# Fitting a nanobody to the helical face of a PAS domain

How can a small protein grip a surface where oily, polar and charged side chains lie close together? That is the problem at this site on a PAS domain-containing protein from Alphaproteobacteria. The binder, a 114-residue nanobody, has to cover nonpolar groups while leaving polar ones with a partner or with water.

Target sequence: MDLAESQTFNGIDEDARHLMEAHAPSAGRATAAPAFGPRALSDFFTYWSSLPRANGAPDATGFDPLALTLWLPDTTIMEIHRPADIRFRLVGTRVAERMTHDPTGTNMLDMLAPETRAQVCRDMHEIAYRPCGYHACYVNVYGSGRVSHVQSLYLPLAAPAGHPPRMIAVHAPEEAVEYQPPADRTVCATSIDEIVWVDVGRGVPG

Starting nanobody: DVQLQESGGGLVQAGGSLRLSCAASGSTFRIITMGWWRQAPGKEREFVARITSSGRTNLADSVKGRFTISIDSAENTLALQMNRLKPEDTAVYYCFAINRRVYWGQGTQVTVSS

Predicted starting complex, target first:
């Protein structure tokens, strides 16, 4: 293997950027006042919506630390460092337990099924940059063999000046729909059942 | 664990004022945030105002400068002073409180006539 091939790690970003330019944001319903089945999602949306915002998103420092602990175990925070590098800054303990490891510091796209990866990457850019909210219902296949539907609410966070755009998600897994043989790792978003775009003041895609 | 009861709604002419109250009872320790949302006929619910246990406030742009949110710790009540009311402020106003989860009141009607 040549040195040039070992240096294509940044070329992953360019390949993903090309794929993102070929994809429109997911089609989905739009709402400014979403209704969520899981109470944790609706409670979190109520809280997030109550925070002071600039340009459509609260600053992470605007969160009350005690309030955040209500959702933290089922929360993830991601940053967009490059078009195809959406990095976990924080992964809640229940999320990490379900995945049988803590993916903090890694690219969330690497955990996605190949079939959904480019589309999810495109959608994450809308959340962070428009900005807007994103309610997704999708399927995970966990390393344990558990197969579950998950409902997740992604909401934008304002980043400090000079820092990558951020988003925060709260995840609500449902009861297992089946069990498969155990595997080495979890694969997220093997299918995406529904997308609802949430207008938080700057419109939604489509 | 937390019960919320709104009061103070009613009919008022444009330019007038109303004061809403929300009494919290039950397991009220560790209430972190209290506030108000509203829903106008045929419209989706929208955030109005909130206040934290430390006294920090946030109001929606549409009501900034006209509404004031406060808490009376002696009576364990939340208040929303609404001044210079407009017909577009007509809505059911819902109190909310955050403890271990979000709790809601049943709502109080505010109607602003032209």
């Amino acid at each position: 293997m040549d040195l040039a091939e070992s240096q294509t790690f940044n070329g992953i970003d360019e390949d993903a950027r090309h794929l993102m330019e070929a994809h429109a944001p997911s089609a989905g319903r739009a709402t400014a006042a979403p209704a969520f089945g899981p109470r944790a999602l609706s409670d979190f949306f109520t809280y997030w919506s109550s925070l002071p915002r600039a340009n459509g998103a609260p600053d992470a420092t605007g969160f009350d630390p005690l309030a955040l602990t209500l959702w933290l175990p089922d929360t993830t925070i991601m940053e967009i460092h490059r078009p195809a590098d959406i990095r976990f800054r924080l992964v809640g303990t229940r999320v990490a337990e379900r995945m049988t490891h803590d993916p903090t510091g890694t690219n969330m796209l690497d955990m996605l099924a190949p079939e959904t990866r480019a589309q999810v990457c495109r959608d994450m850019h809308e959340i962070a940059y428009r900005p807007c909210g994103y309610h997704a219902c999708y399927v995970n296949v966990y390393g344990s063999g558990r197969v579950s539907h998950v409902q997740s609410l992604y909401l934008p966070l304002a980043a400090p000046a000079g820092h990558p755009p951020r988003m925060i998600a709260v995840h609500a897994p449902e009861e297992a729909v089946e069990y498969q043989p155990p595997a080495d790792r979890t694969v997220c978003a093997t299918s995406i059942d529904e997308i609802v775009w949430v207008d938080v003041g700057r419109g939604v895609p489509g | 664990d937390v019960q919320l009861q709104e009061s103070g709604g009613g009919l008022v002419q444009a330019g007038g004022s109303l004061r809403l109250s929300c009494a919290a009872s039950g397991s009220t320790f560790r209430i972190i945030t209290m506030g108000w949302w509203r829903q106008a006929p045929g419209k989706e619910r929208e955030f109005v105002a909130r206040i934290t246990s430390s006294g920090r406030t946030n109001l929606a742009d549409s009501v900034k400068g006209r509404f004031t949110i406060s808490i009376d710790s002696a009576e364990n009540t939340l208040a929303l002073q609404m001044n210079r009311l407009k017909p577009e402020d007509t809505a059911v106003y819902y109190c909310f409180a955050i403890n271990r989860r979000v709790y809601w009141g049943q709502g109080t009607q505010v109607t602003v006539s032209s």

Numbering runs sequentially along each chain and follows no antibody scheme. All structures and binding effects here are computed estimates that only experiments could confirm.

The site is largely helical. It includes the target's nonpolar Y47, L66, A67, L70 and W71, polar T46 and S50, acidic D43 and D64, and basic R39. Each trial mutates the parent, meaning the best design so far, and is compared with it.

## Trial 1: T33Y

If you tried T33Y in the binder, what outcome for binding would you anticipate? A large predicted decline, so the parent stays.

The binder's T33, in CDR1, only grazes the target's Y47 and D64. With tyrosine there, the complex cannot be modelled reliably. A light contact need not mean spare room, and the ring may be too bulky.

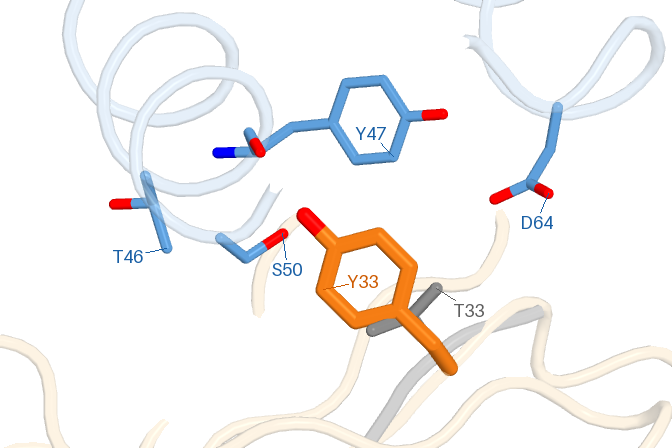
T33Y laid onto the parent's pose near target T46, Y47, S50 and D64, with the old side chain gray, the new one orange and target residues blue. Only one of the repeated predictions is pictured each time, with dashes for its possible hydrogen bonds; the text follows the consensus of the predictions, so the two can differ.

## Trial 2: I98V

If the I98V variant were made, would it lose grip on the target? No, its predicted grip stays about the same, and the parent is retained.

In CDR3, I98 rests against the target's Y47. Valine, one carbon smaller, only brushes the target's Y47 and L70. Isoleucine's extra carbon apparently adds little.

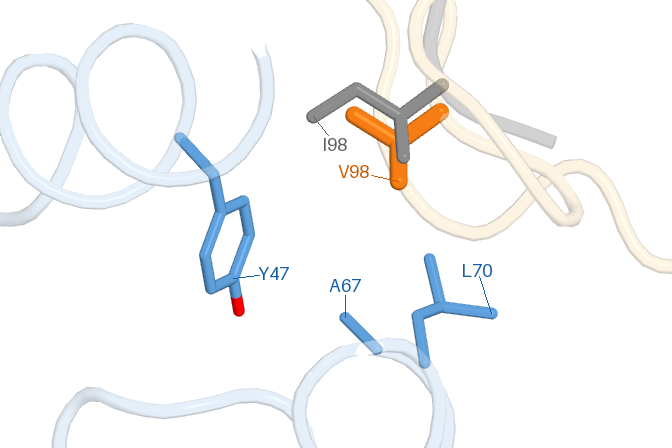
I98V beside target Y47, A67 and L70.

## Trial 3: V102L

Any binding penalty from V102L? Yes, a heavy one is predicted, and the mutation is dropped.

V102, in CDR3, lies against the target's D43 and T46, and its backbone hydrogen-bonds to D43. The leucine variant yields no trustworthy binding arrangement. Leucine is also nonpolar, but it is longer and branches farther out, which may disturb the fit around that backbone bond.

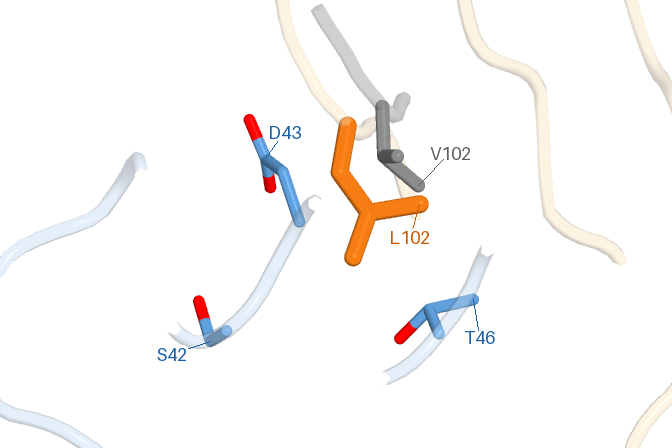
V102L near target S42, D43 and T46.

## Trial 4: I32Q

What would you expect I32Q to do to binding? The prediction is a steep decline, leaving the parent in place.

The binder's I32, in CDR1, presses on the target's D64, L66 and A67. With glutamine, the nanobody's placement becomes uncertain. A polar amide is probably a poor cover for leucine and alanine, which offer it no side-chain hydrogen bonds.

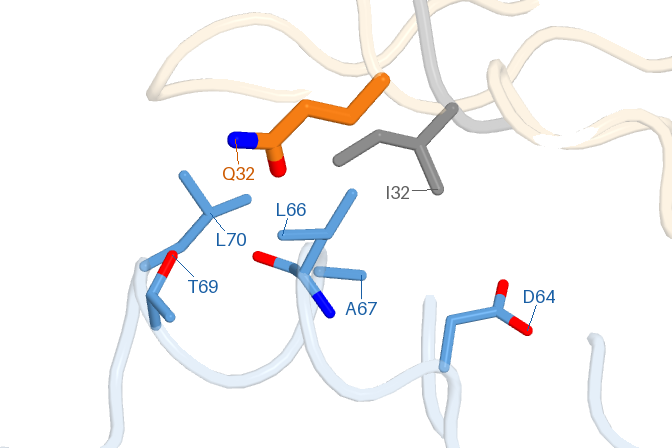
I32Q among target D64, L66, A67, T69 and L70.

## Trial 5: I32Y

Would the I32Y variant lose its hold on the target? Yes, its modelled hold loosens greatly, so isoleucine stays.

No dependable complex emerges to replace isoleucine's contacts with the target's D64, L66 and A67. Tyrosine has plenty of nonpolar surface, but as a rigid ring tipped with a hydroxyl. Together with glutamine, it suggests that this position suits an aliphatic side chain of moderate size.

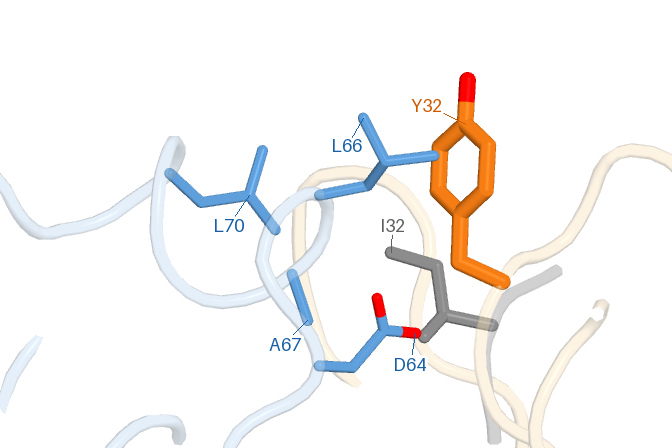
I32Y beside target D64, L66, A67 and L70.

## Trial 6: R56S

Does R56S carry a binding penalty? None is predicted, and no bonus either, so the parent is unchanged.

R56, in CDR2, forms a salt bridge with the target's D64, whereas serine makes no lasting contact. The bridge seems dispensable, perhaps because pairing these charges barely repays the cost of taking them from water.

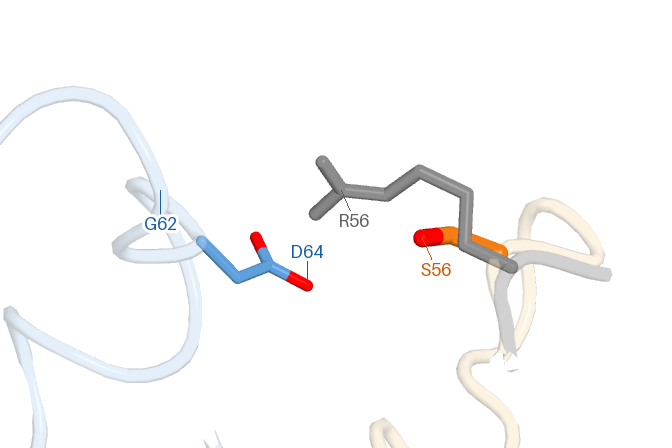
R56S near target G62 and D64.

## Trial 7: T52K

If you put T52K into the binder, how would binding respond? With a sharp computed decline, and the mutation is discarded.

The binder's T52, in CDR2, just reaches the target's D64. Lysine could in principle pair with that acid, yet the variant has no convincing bound position. The long, charged chain may be hard to accommodate, although threonine's faint contact does not settle the cause.

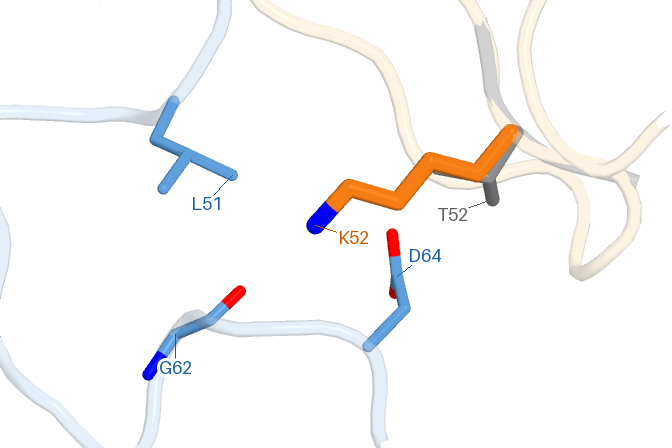
T52K laid onto the parent's pose near target L51, G62 and D64.

## Trial 8: I98L

If the I98L variant were made, would its grip weaken? No, its predicted grip tightens greatly, and it becomes the new parent.

Where isoleucine packs against the target's Y47, leucine nestles against Y47, L70 and W71. Elsewhere, the binder's T33 settles onto the target's Y47, and the binder's R50 gains a salt bridge to the target's D64.

These side chains are isomers, so shape is the likely explanation. Isoleucine and valine branch next to the backbone, while leucine branches one carbon farther out, apparently carrying its methyl groups into the hydrophobic cluster.

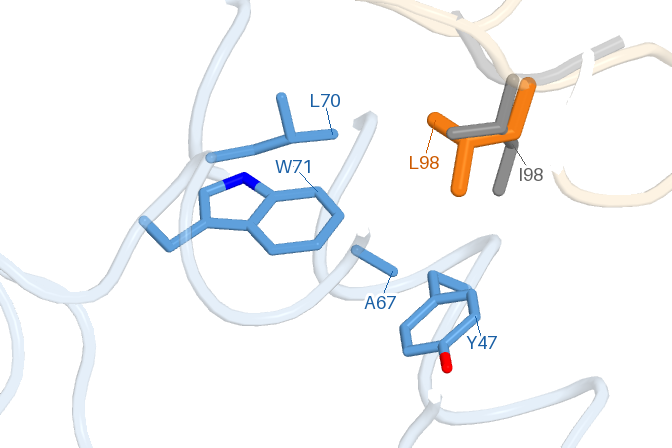
I98L among target Y47, A67, L70 and W71.

## Trial 9: R101N and V102Y

Any binding penalty from combining R101N and V102Y? Yes, a severe one in the prediction, and neither is kept.

R101, in CDR3, lies against the target's R39 despite their like charges, while V102 contacts the target's D43 and T46. The double mutant cannot be placed with confidence. Asparagine would remove the repulsion but might also sacrifice packing. Tyrosine's bulk is a plausible culprit given the leucine result at 102, but this trial cannot separate the mutations.

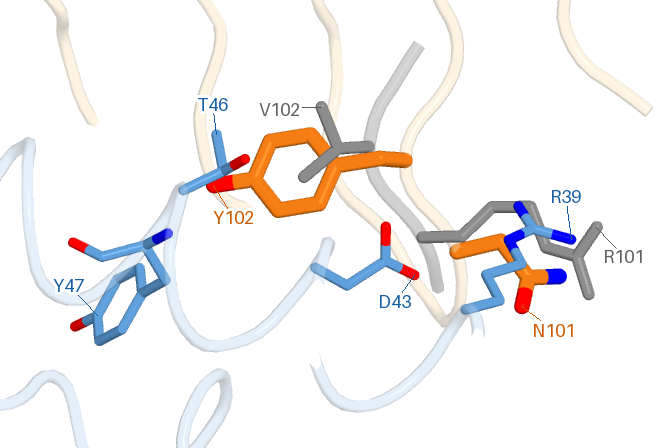
R101N and V102Y near target R39, D43, T46 and Y47.

## Trial 10: N58K

What outcome would you anticipate from N58K? A large drop in predicted binding, so the parent stands.

N58, in CDR2, hydrogen-bonds to the backbone of the target's S50 and L51 and leans on its P52. Lysine leaves the bound arrangement unresolved. A short amide can both donate and accept hydrogen bonds at close range, whereas lysine only donates and probably overshoots these partners.

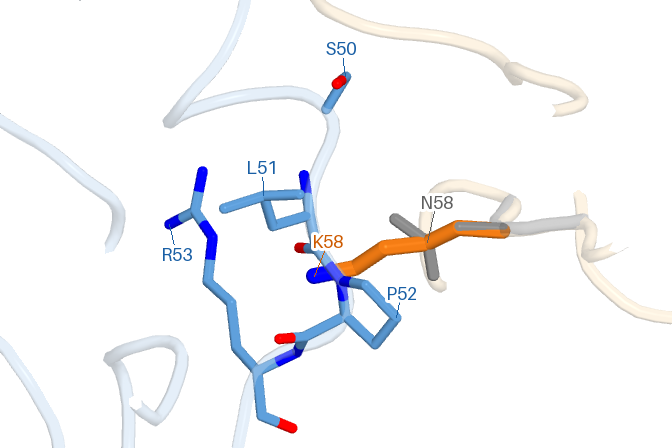
N58K laid onto the parent's pose near target S50, L51, P52 and R53.

## Trial 11: F96M and L98T

Would a variant with F96M and L98T lose grip? Yes, its computed grip is far looser, and both mutations are set aside.

In the parent's CDR3, F96 covers the target's T46, and L98 meets the target's Y47, L70 and W71. No credible complex is found for the variant. Threonine is short and polar, so it probably serves that cluster poorly, while methionine gives up a flat, rigid ring. Either mutation, or both, could be responsible.

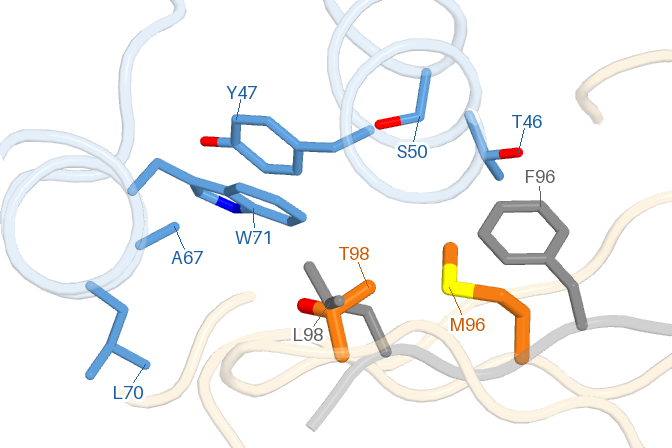
F96M and L98T near target T46, Y47, S50, A67, L70 and W71.

## Trial 12: N99G

Is there a binding penalty for N99G? Essentially none is predicted, nor any bonus, so the parent carries on.

N99, in CDR3, only skims the target's L70, and glycine does the same. The asparagine side chain seems to contribute little to the interface.

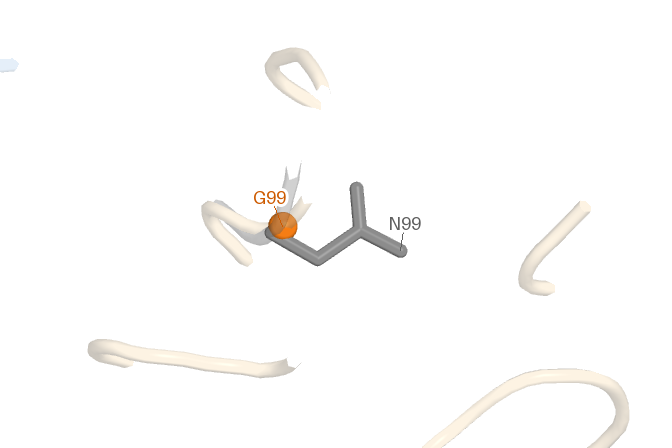
N99G, with no target residue close enough to be drawn.

## Trial 13: N99A

If you tried N99A, what would you expect for binding? A predicted improvement, and this variant becomes the parent.

Alanine, too, hardly meets the target's L70, and the binder's framework residue E44 loses a hydrogen bond to the backbone of the target's A33. The contacts do not explain the gain. Alanine might favor a useful loop shape that asparagine and glycine hold less well, but that is conjecture.

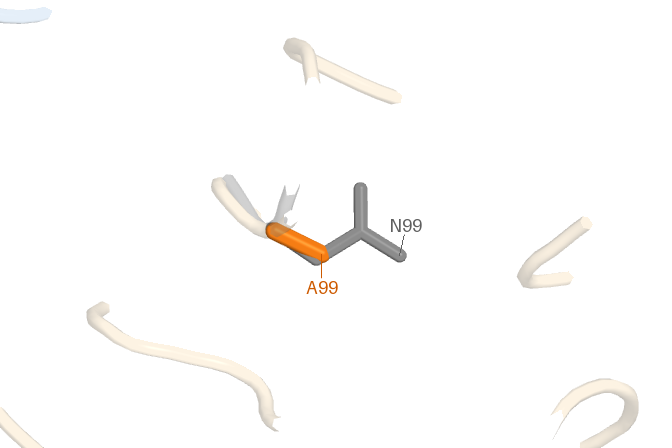
N99A, with no target residue near enough to appear.

## Trial 14: R50K

If the R50K variant were made, would its hold slacken? Yes, it is modelled as looser, so arginine remains.

The binder's R50, in CDR2, packs against the target's S50, hydrogen-bonds to its backbone and forms a salt bridge with the target's D64. Lysine still touches and hydrogen-bonds to S50 but loses the bridge. The binder also loses I32's packing on target D64, T33's packing on target Y47 and E44's hydrogen bond to target T31.

The charge is unchanged, so arginine's longer reach and broad hydrogen-bonding head probably help seat the nanobody.

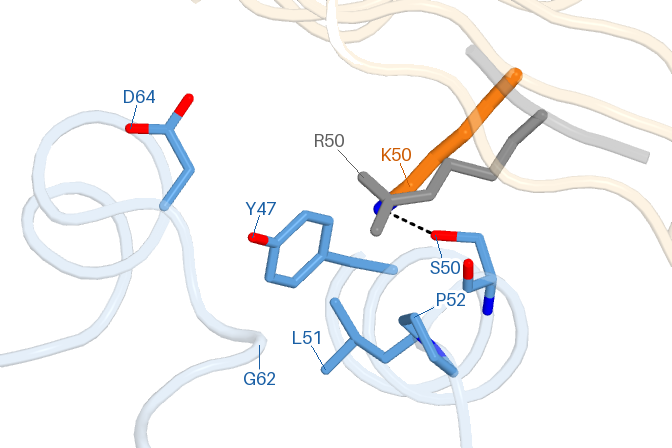
R50K near target Y47, S50, L51, P52, G62 and D64.

## Trial 15: V102H

Any cost to binding from V102H? Yes, a large predicted cost, and valine is retained.

With histidine, no reliable model of the complex remains in place of valine's packing on the target's D43 and T46 and its backbone bond to D43. Histidine could in principle hydrogen-bond to aspartate, but like leucine it may simply be too large here.

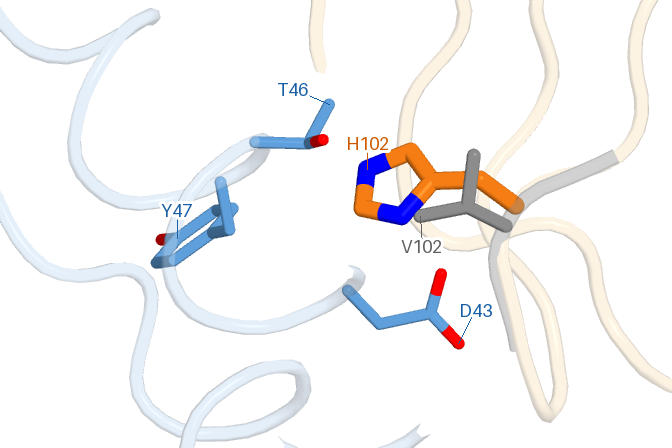
V102H beside target D43, T46 and Y47.

## Trial 16: I32M and R56S

What would you anticipate from I32M together with R56S? An improvement in computed binding, and both mutations pass into the new parent.

Methionine keeps isoleucine's packing on the target's L66 and A67 but not on D64, and serine gives up R56's salt bridge to that same acid. The binder's R50 also loses its bridge to D64, and its T33 no longer packs on the target's Y47. Meanwhile, the binder's E44 gains packing against the target's T31.

Flexible, nonpolar methionine may suit this patch in a way that glutamine and tyrosine do not. R56S alone makes little difference in an earlier parent, which hints at methionine, but I32M is never tested alone, so the gain belongs to the pair.

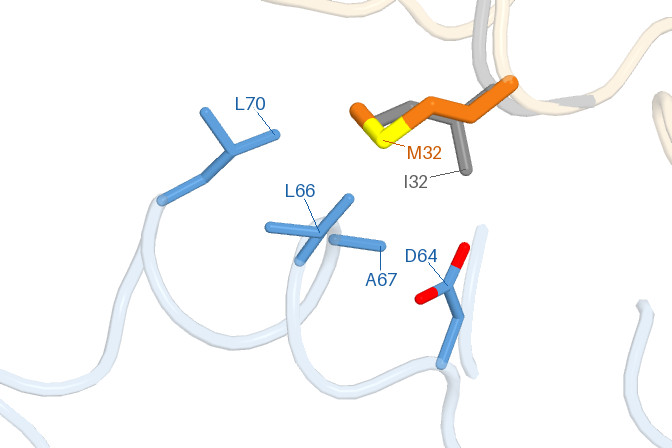
I32M near target D64, L66, A67 and L70.

## Trial 17: V102S

Would the V102S variant lose grip on the target? Yes, its predicted grip loosens drastically, and the parent is kept.

Serine could still offer a backbone hydrogen bond to the target's D43, yet the variant cannot be positioned with any certainty. It lacks the methyl groups that valine sets against the target's D43 and T46. Since smaller and larger replacements both fare badly, valine's compact, branched shape seems to matter.

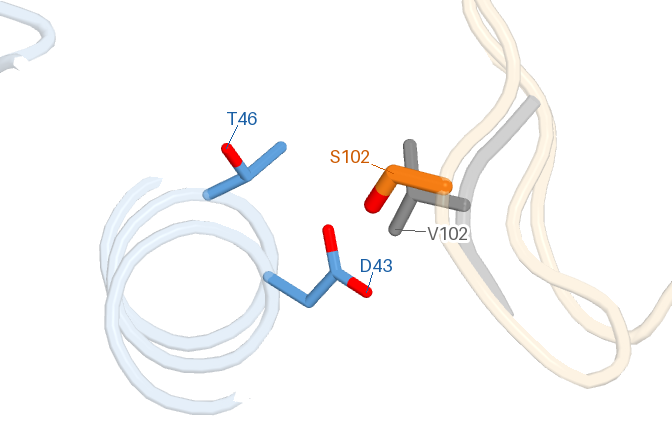
V102S beside target D43 and T46.

## The resulting design

The best design overall comes from trial 16 and carries I32M, R56S, I98L and N99A. It is predicted to bind far better than the starting nanobody, with a confidently modelled interface.

Final nanobody: DVQLQESGGGLVQAGGSLRLSCAASGSTFRIMTMGWWRQAPGKEREFVARITSSGSTNLADSVKGRFTISIDSAENTLALQMNRLKPEDTAVYYCFALARRVYWGQGTQVTVSS

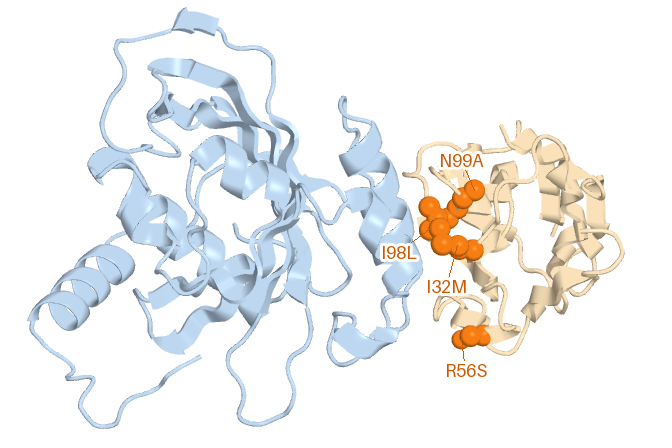
The whole final complex, with the target pale blue, the binder pale orange and the side chains that differ from the start as orange spheres.

## What this target wants from a binder

The predictions favor nonpolar side chains of well-matched shape: leucine at binder position 98 for the target's Y47, L70 and W71, methionine or isoleucine at 32 for its L66 and A67, and valine at 102 for its D43 and T46. They also favor the binder's R50 and N58, which hydrogen-bond to the backbone of the target's S50, and alanine at binder position 99, for reasons the contacts leave open.

The binder's W37, F96 and W104 cover the target's T46, its F47 rests on the target's S50, and its E44 holds the stretch from target T31 to A33. None of these is mutated alone, so their individual importance is untested.

The predictions argue against tyrosine at binder position 33, lysine at 50, 52 or 58, glutamine or tyrosine at 32, and every replacement tried at 102. Salt bridges to the target's D64 appear optional, as the best design does without them.